# Nanobody mutations at the surface of a bacterial acetyltransferase

The target is an acetyltransferase from Pectobacterium parmentieri: MLSYGRTYITCESTGQAIGFIYLHDGHMEALFIYPDYHGQGVGKALVKIALSQYSRLTTDVNEQNTQAVGFYERIGFERVGRSEVDSQGRPYPLIHLRFRQH

The starting binder is a nanobody (VHH): EVQLVESGGRLVRTGGSLRLSCAASGRTFSIVFVGWFRQAPGKEREVVAAISWREGNTWHADFVKGRFTISRDNAKNTVYLQMNSLKPEDTAVYYCAAIVSGNSGFNGFPYWGQGTQVTVSS

Folding the sequences together gives this model.
């Protein structure tokens, strides 16, 4: 059951959930792919489903997670900001990303 | 800052049951997901189950479906892993980990507990 403003989407292979995405009001709070399924387009598929439901999609990722930054930029997200610390106050900068609109 | 402490790991016989606890403290309002992971000697860490903090939506890896159940008790800020029909191959250090709001890191649970040892004997 989805609560108002929150969306939980899974991706399955042969009846097995292999990844999930969690959103709150168009902001991606979590994207996780089971490690055996990395590199198979699961992350892109989950984001694509989210984009079919939300015209404005945002997320935040650690700047040092260059794989994630690159992934989001390749599928159409652009950097719209940067914070010096993460949400818990640790010195791990966040890149703020938003899906590019027309 | 979010802190996670696992407990409940011990030695059990094959076919036995065990419940692990993951107590969360600190900025628990920021938690979005909690997951259970395990790491056996000489193996890579693997995800076992996950639960969304507010909604209680669950996910279980296929290798534990029908045997393990993740659950939560919001009043105690605690997530559980009920493990039934235990096998020797379930022997591992079990960790809980969290995803918090404001960091949706691709393929990551950035906050981890210290782990609790589960040993399943023949």
């Amino acid at each position: 059951m989805l609560s108002y403003g929150r969306t939980y989407i899974t991706c399955e292979s042969t009846g097995q959930a292999i990844g999930f995405i969690y959103l709150h009001d168009g902001h991606m709070e979590a994207l996780f792919i089971y490690p055996d399924y990395h590199g198979q387009g699961v992350g892109k598929a989950l984001v694509k489903i989210a984009l079919s439901q939300y015209s404005r999609l945002t997320t935040d990722v650690n700047e040092q997670n260059t794989q994630a930054v690159g992934f989001y930029e390749r599928i159409g997200f652009e950097r719209v900001g940067r914070s010096e610390v993460d949400s818990q106050g640790r010195p791990y900068p966040l890149i703020h990303l938003r899906f590019r609109q027309h | 800052e979010v802190q996670l402490v696992e407990s409940g790991g011990r030695l059990v016989r094959t076919g036995g049951s065990l419940r692990l606890s993951c107590a969360a403290s600190g900025r628990t309002f920021s938690i979005v997901f909690v997951g259970w992971f395990r790491q056996a000697p000489g193996k890579e860490r693997e995800v076992v189950a996950a639960i969304s903090w507010r909604e209680g939506n669950t996910w279980h890896a296929d290798f534990v479906k029908g045997r393990f159940t993740i659950s939560r008790d919001n009043a105690k800020n605690t997530v559980y892993l009920q493990m039934n029909s235990l096998k020797p191959e379930d022997t591992a250090v079990y960790y809980c980990a969290a995803i918090v709001s404001g960091n949706s890191g691709f393929n990551g649970f950035p906050y981890w507990g210290q782990g609790t040892q589960v040993t399943v004997s023949s």

Numbering runs sequentially along each chain and follows no antibody scheme. The site spans target strands bearing the aromatic Y8, F20, Y22 and F32 and the charged R6 and E29, together with nearby loops and helices. The binder's CDR1 loop lies against the strands and target Q88, CDR2 sits by target R6 and Y22, and CDR3 reaches toward target H38, N62 and F71. The binder's framework covers target F32 and Y34.

Every structure and binding outcome described here comes from computation, with no experimental measurement behind it. Mutations are always in the binder, and each variant is compared with the baseline, the best design up to that point.

1. What does F33L/N57D/N103Q do to the starting design? It is predicted to be advantageous and becomes the baseline. Binder N57 rests against target Y8, whereas D57 forms a salt bridge with target R6 and hydrogen bonds with Y8 and Y22. Binder L33 keeps the phenylalanine's partners, while Q103 gives up a hydrogen bond to target N62. The new charge pair plausibly helps, but the mutations arrive together and the pose shifts, so none can take the credit.

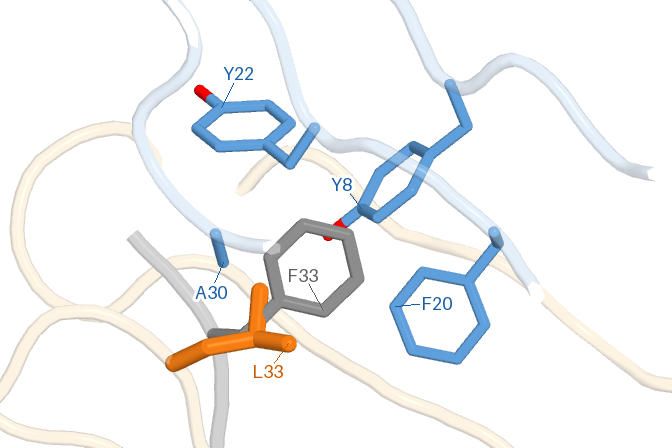
F33L among target Y8, F20, Y22 and A30, with the old side chain gray, the new one orange and target residues blue. Throughout, dashed lines are the polar contacts of just the one model drawn; the text goes by what most predictions agree on, which may be fewer bonds.

2. How does R27N/I99L fare? It ranks lower, and the baseline stands. Asparagine removes a like-charge approach between binder R27 and target R90, but also most of their contact. Binder L99 sits closer to target A30 than isoleucine does, while binder L33 loses that partner. Lost packing may outweigh the relief of repulsion.

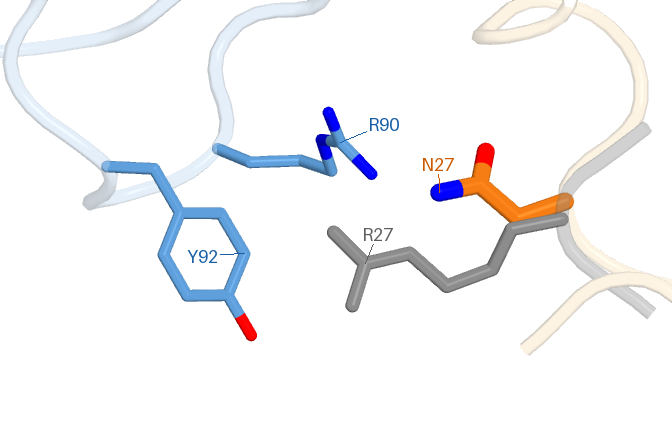
R27N beside target R90 and Y92.

3. What follows from F106W/F109L? The pair is predicted to be severely damaging. Binder F106 nestles among target I33, H38, Q67, A68 and F71. Tryptophan adds target L31 but loses A68 and the backbone hydrogen bond to H38. At binder position 109, leucine lets go of target F32 and only grazes P35, so a lost aromatic pairing may contribute too.

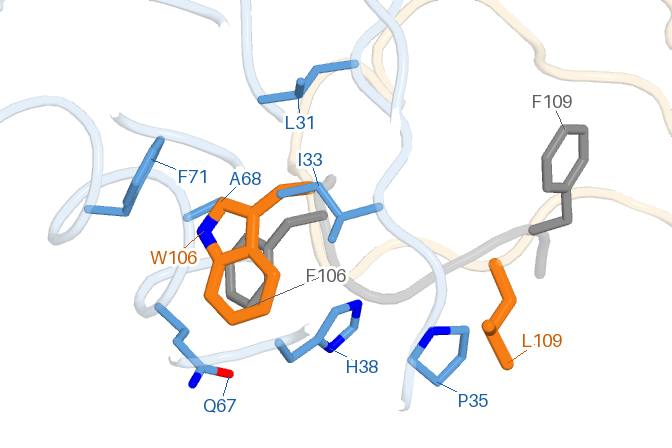
F106W/F109L with target L31, I33, P35, H38, A68 and F71.

4. Where does E55D/G56D rank? It falls far below the baseline. Binder E55 lies along target R6 and hydrogen-bonds to Y22, but the shorter aspartate only brushes them. Binder position 56 has no lasting partner before or after, and D57 loses its salt bridge to target R6. Crowding acidic residues together may unsettle this loop.

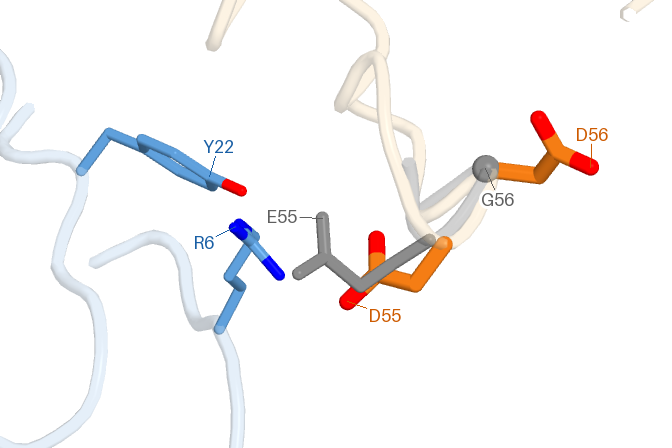
E55D/G56D near target R6 and Y22, with the old binder overlaid on the new pose.

5. What is the effect of A50G/F106R? It ranks far lower, and the complex cannot be modelled reliably. Binder A50 only skims target Y8 and F20, whereas F106 occupies a largely nonpolar patch around target I33 and F71. A positive charge may suit that patch poorly, and glycine may loosen CDR2, but there are no dependable new contacts to test either idea.

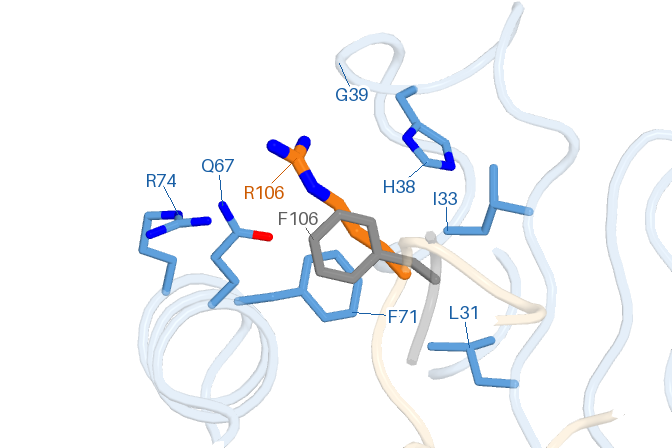
F106R with target I33, H38, F71 and R74.

6. How does E55F/F106E compare? It ranks higher, and both mutations carry forward. Binder F55 gives up glutamate's hydrogen bond to target Y22 and lies against R6 and H24. Binder E106 loses part of the ring's packing but keeps target H38 and F71 and adds a hydrogen bond to the G39 backbone. Carboxylates are good partners for backbone amides, which may help here, as may a new bond from binder S104 to the target L31 backbone.

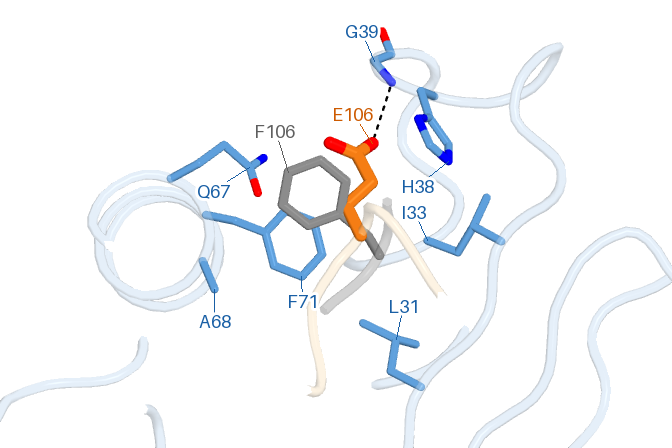
F106E with target I33, H38, G39 and F71.

7. What happens with F55D/F109Y? It is predicted to be strongly damaging. Binder D55 gains a salt bridge with target R6, but loses the ring's contact with H24 and approaches the like-charged target E29. Binder Y109 no longer holds target F32, and neither does binder V47. The added hydroxyl may fit this aromatic patch badly, and the new salt bridge does not rescue the variant.

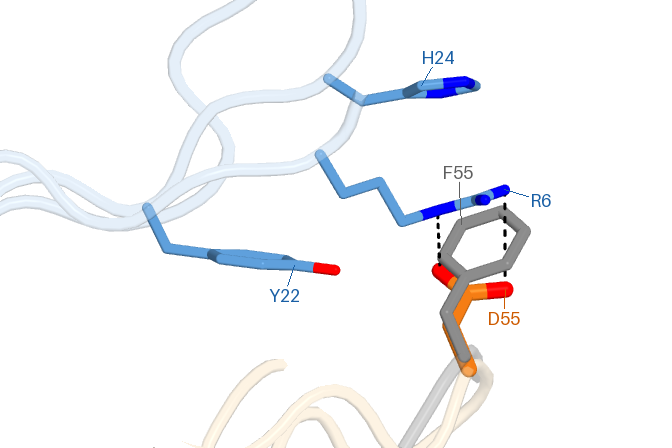
F55D beside target R6, Y22 and H24.

8. What about F55D/E106F? This variant ranks far lower. Binder D55 trades packing against target R6 and H24 for a hydrogen bond to H24. The restored binder F106 regains target I33 but cannot bond to G39. The sequence differs from variant 1 only by E55D, which hints that aspartate is costly, though the fall from the current baseline may reflect both positions.

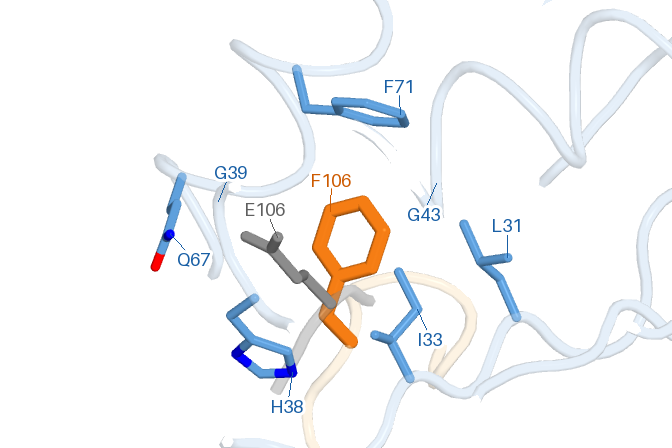
E106F with target I33, H38, G39 and F71.

9. How does S52N/F55P/E106Q turn out? It is predicted to be very damaging, with no trustworthy placement of the binder. In the baseline, binder S52 hydrogen-bonds to target Y22, F55 covers target R6 and H24, and E106 bonds to target G39. Proline restricts the backbone, asparagine adds bulk and glutamine removes a charge, so any of them could be responsible.

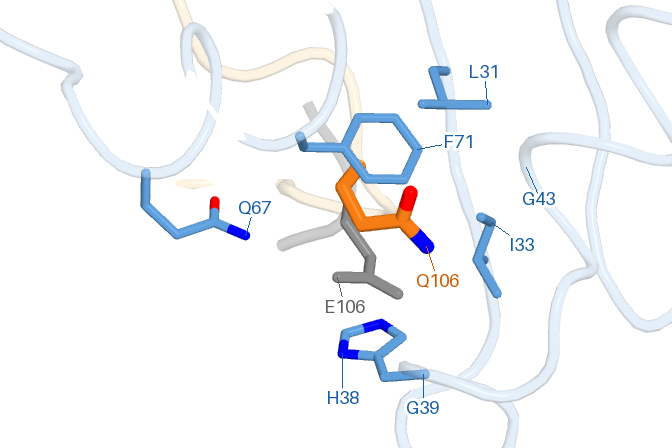
E106Q near target H38, G39 and F71, with the variant overlaid on the earlier design's pose.

10. Where does F55G/Q103H/E106Y land? It ranks below the baseline. Without its ring, binder position 55 scarcely reaches target R6, and H103 loses the hydrogen bond that glutamine makes to target N62 in this baseline. Binder Y106 leaves target H38 and G39 to lie against Q67, A68 and F71. The new aromatic packing apparently fails to repay the combined losses.

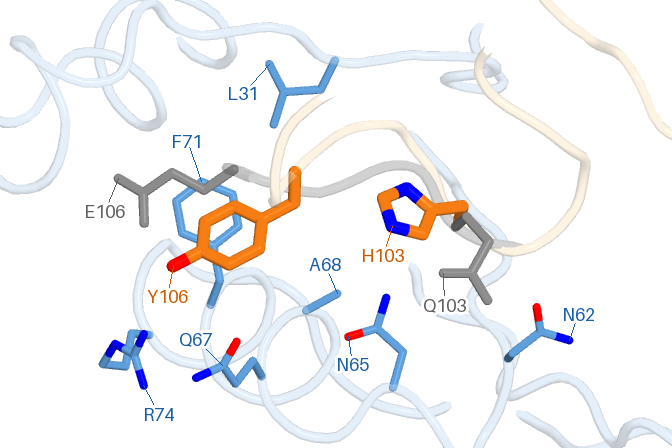
Q103H/E106Y with target N62, N65, Q67, A68 and F71.

11. What does F55G/E106R bring? It brings a large drop in rank. Binder G55 loses the contacts with target R6 and H24. Binder R106 touches target I33, H38 and F71, but lacks glutamate's hydrogen bonds and comes close to target R74. Repulsion there would also fit variant 5, although neither variant tests arginine alone.

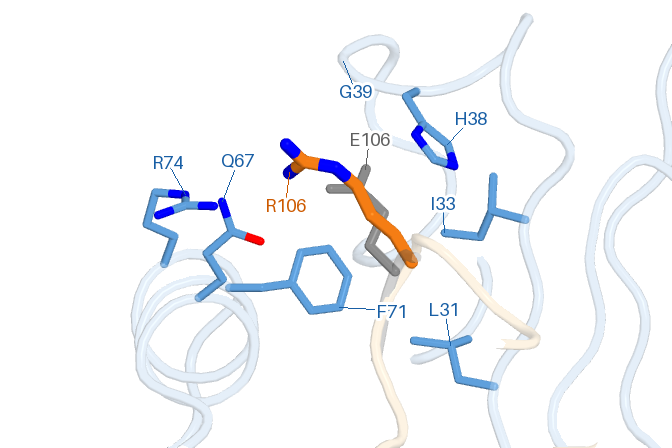
E106R with target H38, G39, F71 and R74.

12. How does the design respond to F29Y/D57Y? The change is predicted to be highly damaging. Binder position 29 meets target Q88 with either ring. Binder Y57 still lies against target R6 and Y22 and keeps its backbone bond to Y8, but the salt bridge and the hydrogen bond to Y22 disappear. This suggests that the carboxylate supplies something packing alone cannot.

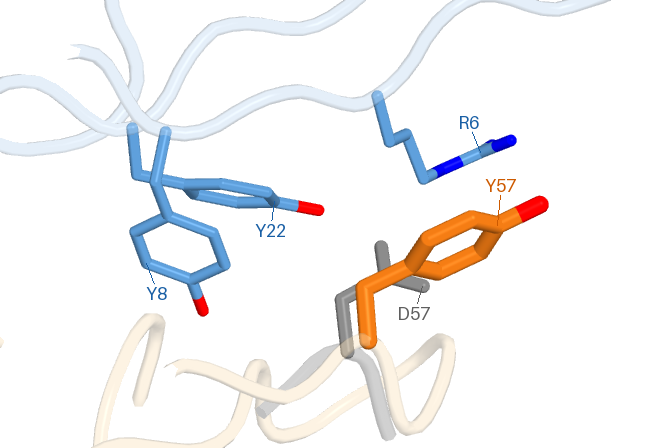
D57Y beside target R6, Y8 and Y22.

13. What comes of R27Y/D57W? It ranks far lower and yields no credible bound arrangement. Binder R27 borders target R90 in the baseline, while D57 pairs with target R6. Tryptophan cannot form that salt bridge, which agrees with variant 12, but the tyrosine's share in the result is unknown.

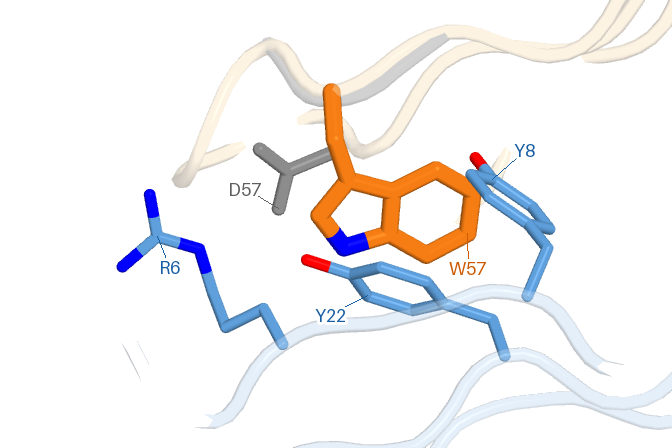
D57W near target R6, Y8 and Y22, with the variant overlaid on the earlier design's pose.

14. How does F55E/P110K fare? It is predicted to be advantageous and becomes the baseline. Binder position 55 returns to glutamate, keeping target R6 and exchanging H24 for Y22. Neither proline nor lysine at binder position 110 makes a persistent contact, and binder S104 and N107 lose hydrogen bonds. The contacts do not explain this gain.

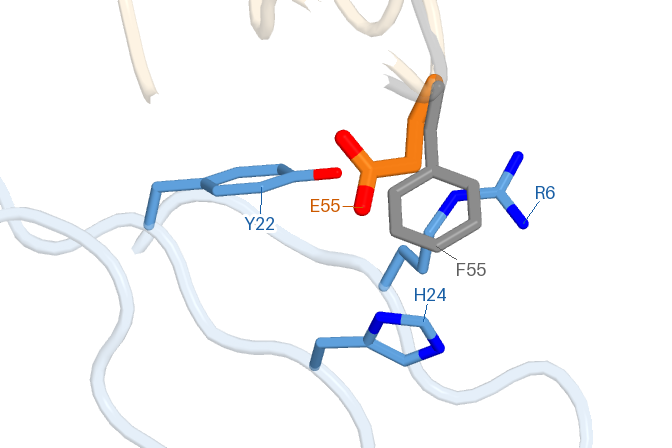
F55E beside target R6, Y22 and H24.

15. What is the result of L33K/S52D/S104V? The variant ranks far lower, and its pose shifts. Binder L33 fits among target Y8, F20, Y22 and A30, of which lysine retains only F20. Binder D52 loses serine's hydrogen bonds to target Y8 and Y22, and position 104 moves from target Y72 to L94. Burying charges against these aromatic rings is a likely cost.

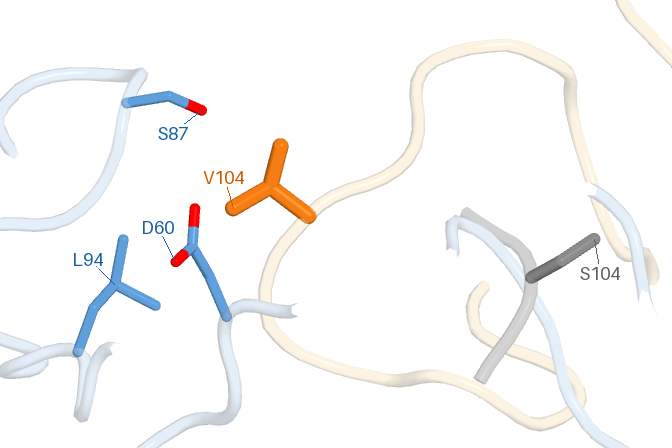
S104V near target D60, S87 and L94, with the old binder overlaid on the new pose.

16. Where does E55T/G105M rank? It comes out lower. Binder T55 stays against target R6 and hydrogen-bonds to Y22, while M105 turns glycine's faint contacts into packing with target Q67 and A68. However, binder E106 loses its bond to target G39, and binder S52 its bond to target Y22. Methionine may gain its contacts at its neighbor's expense.

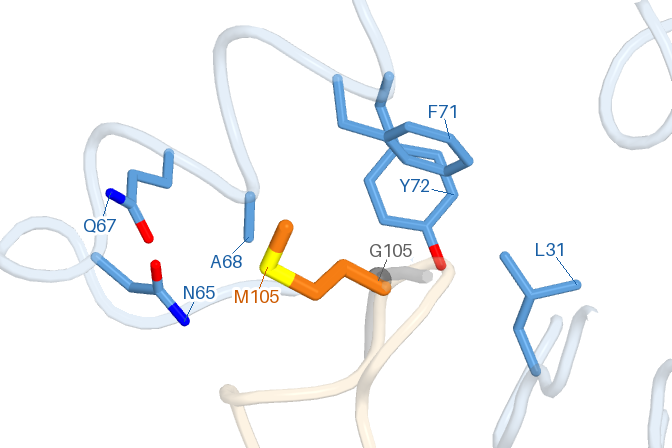
G105M with target L31, Q67, A68, F71 and Y72.

17. What does E55L/G102Y do? It is predicted to be tolerated, ranking about level, so the baseline is kept. Binder L55 retains target R6 but loses Y22. Binder Y102 preserves glycine's backbone hydrogen bond with target N62, spreads over target D60, V61, D86 and L94, and bonds to S87. There appears to be room for a ring here, yet the pair brings no net gain.

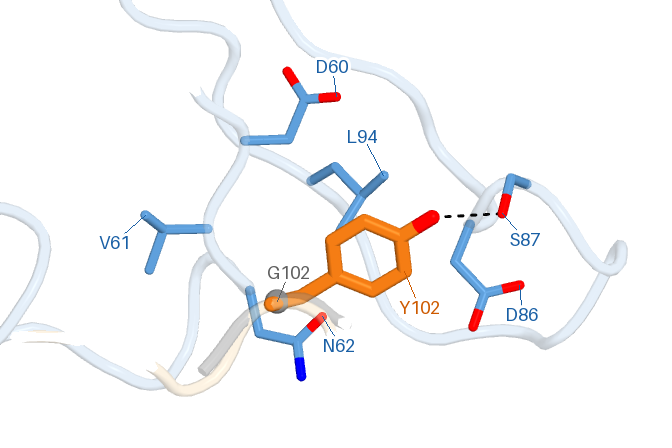
G102Y with target D60, V61, N62, D86, S87 and L94.

18. How does R27N/S52Y compare? It is predicted to be severely damaging, leaving the binder's position uncertain. Binder R27 normally meets target R90, and the small S52 bonds to target Y8 and Y22, where tyrosine may be too bulky. R27N also appears in the lower-ranking variant 2, so it may share the blame.

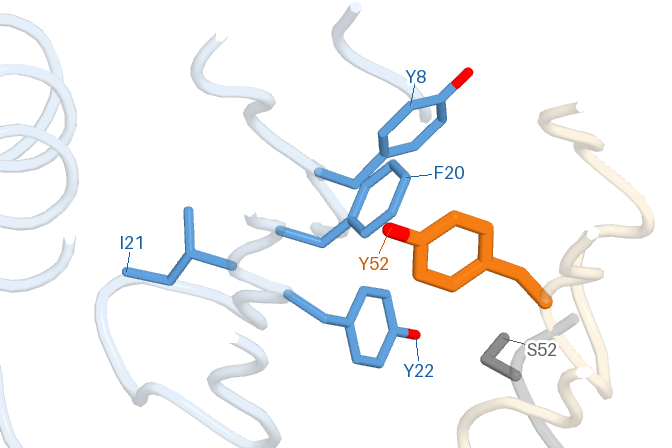
S52Y with target Y8, F20, I21 and Y22.

19. What happens with L33E/E106F? It ranks far lower, and no reliable complex emerges. Glutamate replaces the binder leucine that sits among target Y8, F20 and Y22, while phenylalanine removes the side chain that bonds to target G39. Earlier designs with binder F106 do adopt a defined pose, so charge at position 33 is the likelier disruption, consistent with variant 15.

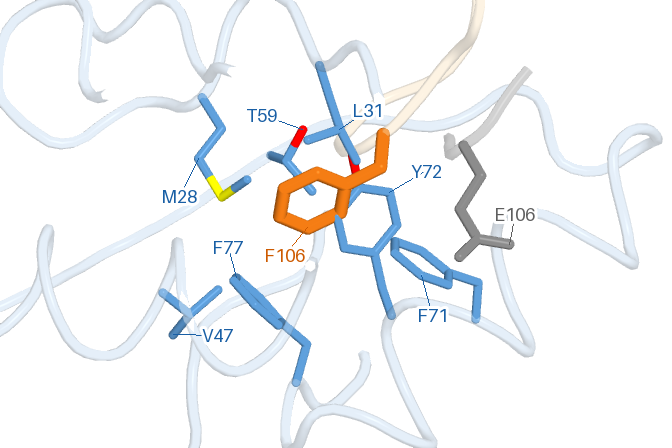
E106F near target L31, F71 and Y72, with the variant overlaid on the earlier design's pose.

The best design overall is variant 14, which carries F33L/N57D/N103Q/F106E/P110K, ranks far above the start and has a confidently predicted interface: EVQLVESGGRLVRTGGSLRLSCAASGRTFSIVLVGWFRQAPGKEREVVAAISWREGDTWHADFVKGRFTISRDNAKNTVYLQMNSLKPEDTAVYYCAAIVSGQSGENGFKYWGQGTQVTVSS

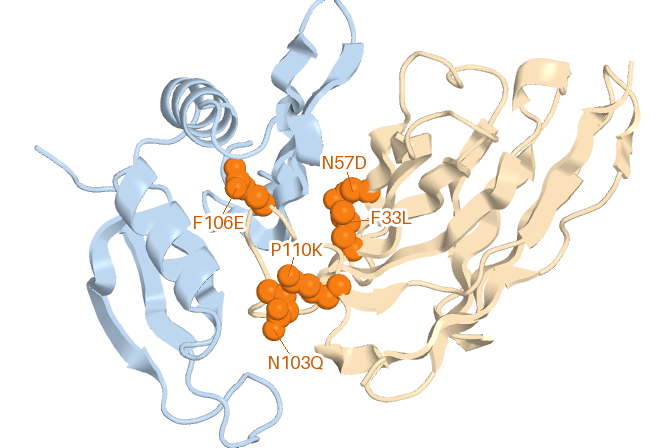
The final complex, with the target pale blue, the binder pale orange and side chains that differ from the start as orange spheres.

Because the mutations come in groups, what this target wants at each position is an inference. On the target's strands, the predictions favor a nonpolar residue such as leucine at binder position 33, a small hydrogen-bonding serine at 52, and aspartate at 57 to engage target R6 and Y22. Binder position 55 is more permissive, with glutamate, phenylalanine and leucine all appearing in well-ranked designs. Binder W59 covers target Y8 and F20, while binder F37, V47 and F109 surround target F32. Of these, only F109 is varied, and the predictions favor keeping it.

In CDR3, they also favor glutamate at 106, where it can reach the target G39 backbone, although phenylalanine is workable. Binder position 102 holds target N62 through its backbone and accepts glycine or tyrosine. Binder Q103 and K110 are retained without a clear interface role.

The changes to avoid, as predicted, are charge at binder position 33, larger or charged residues at 52, aspartate, glycine or proline at 55, aromatic rings at 57, and arginine at 106. Across the site, the predictions favor preserving well-placed polar bonds and existing nonpolar contacts over simply adding bulk.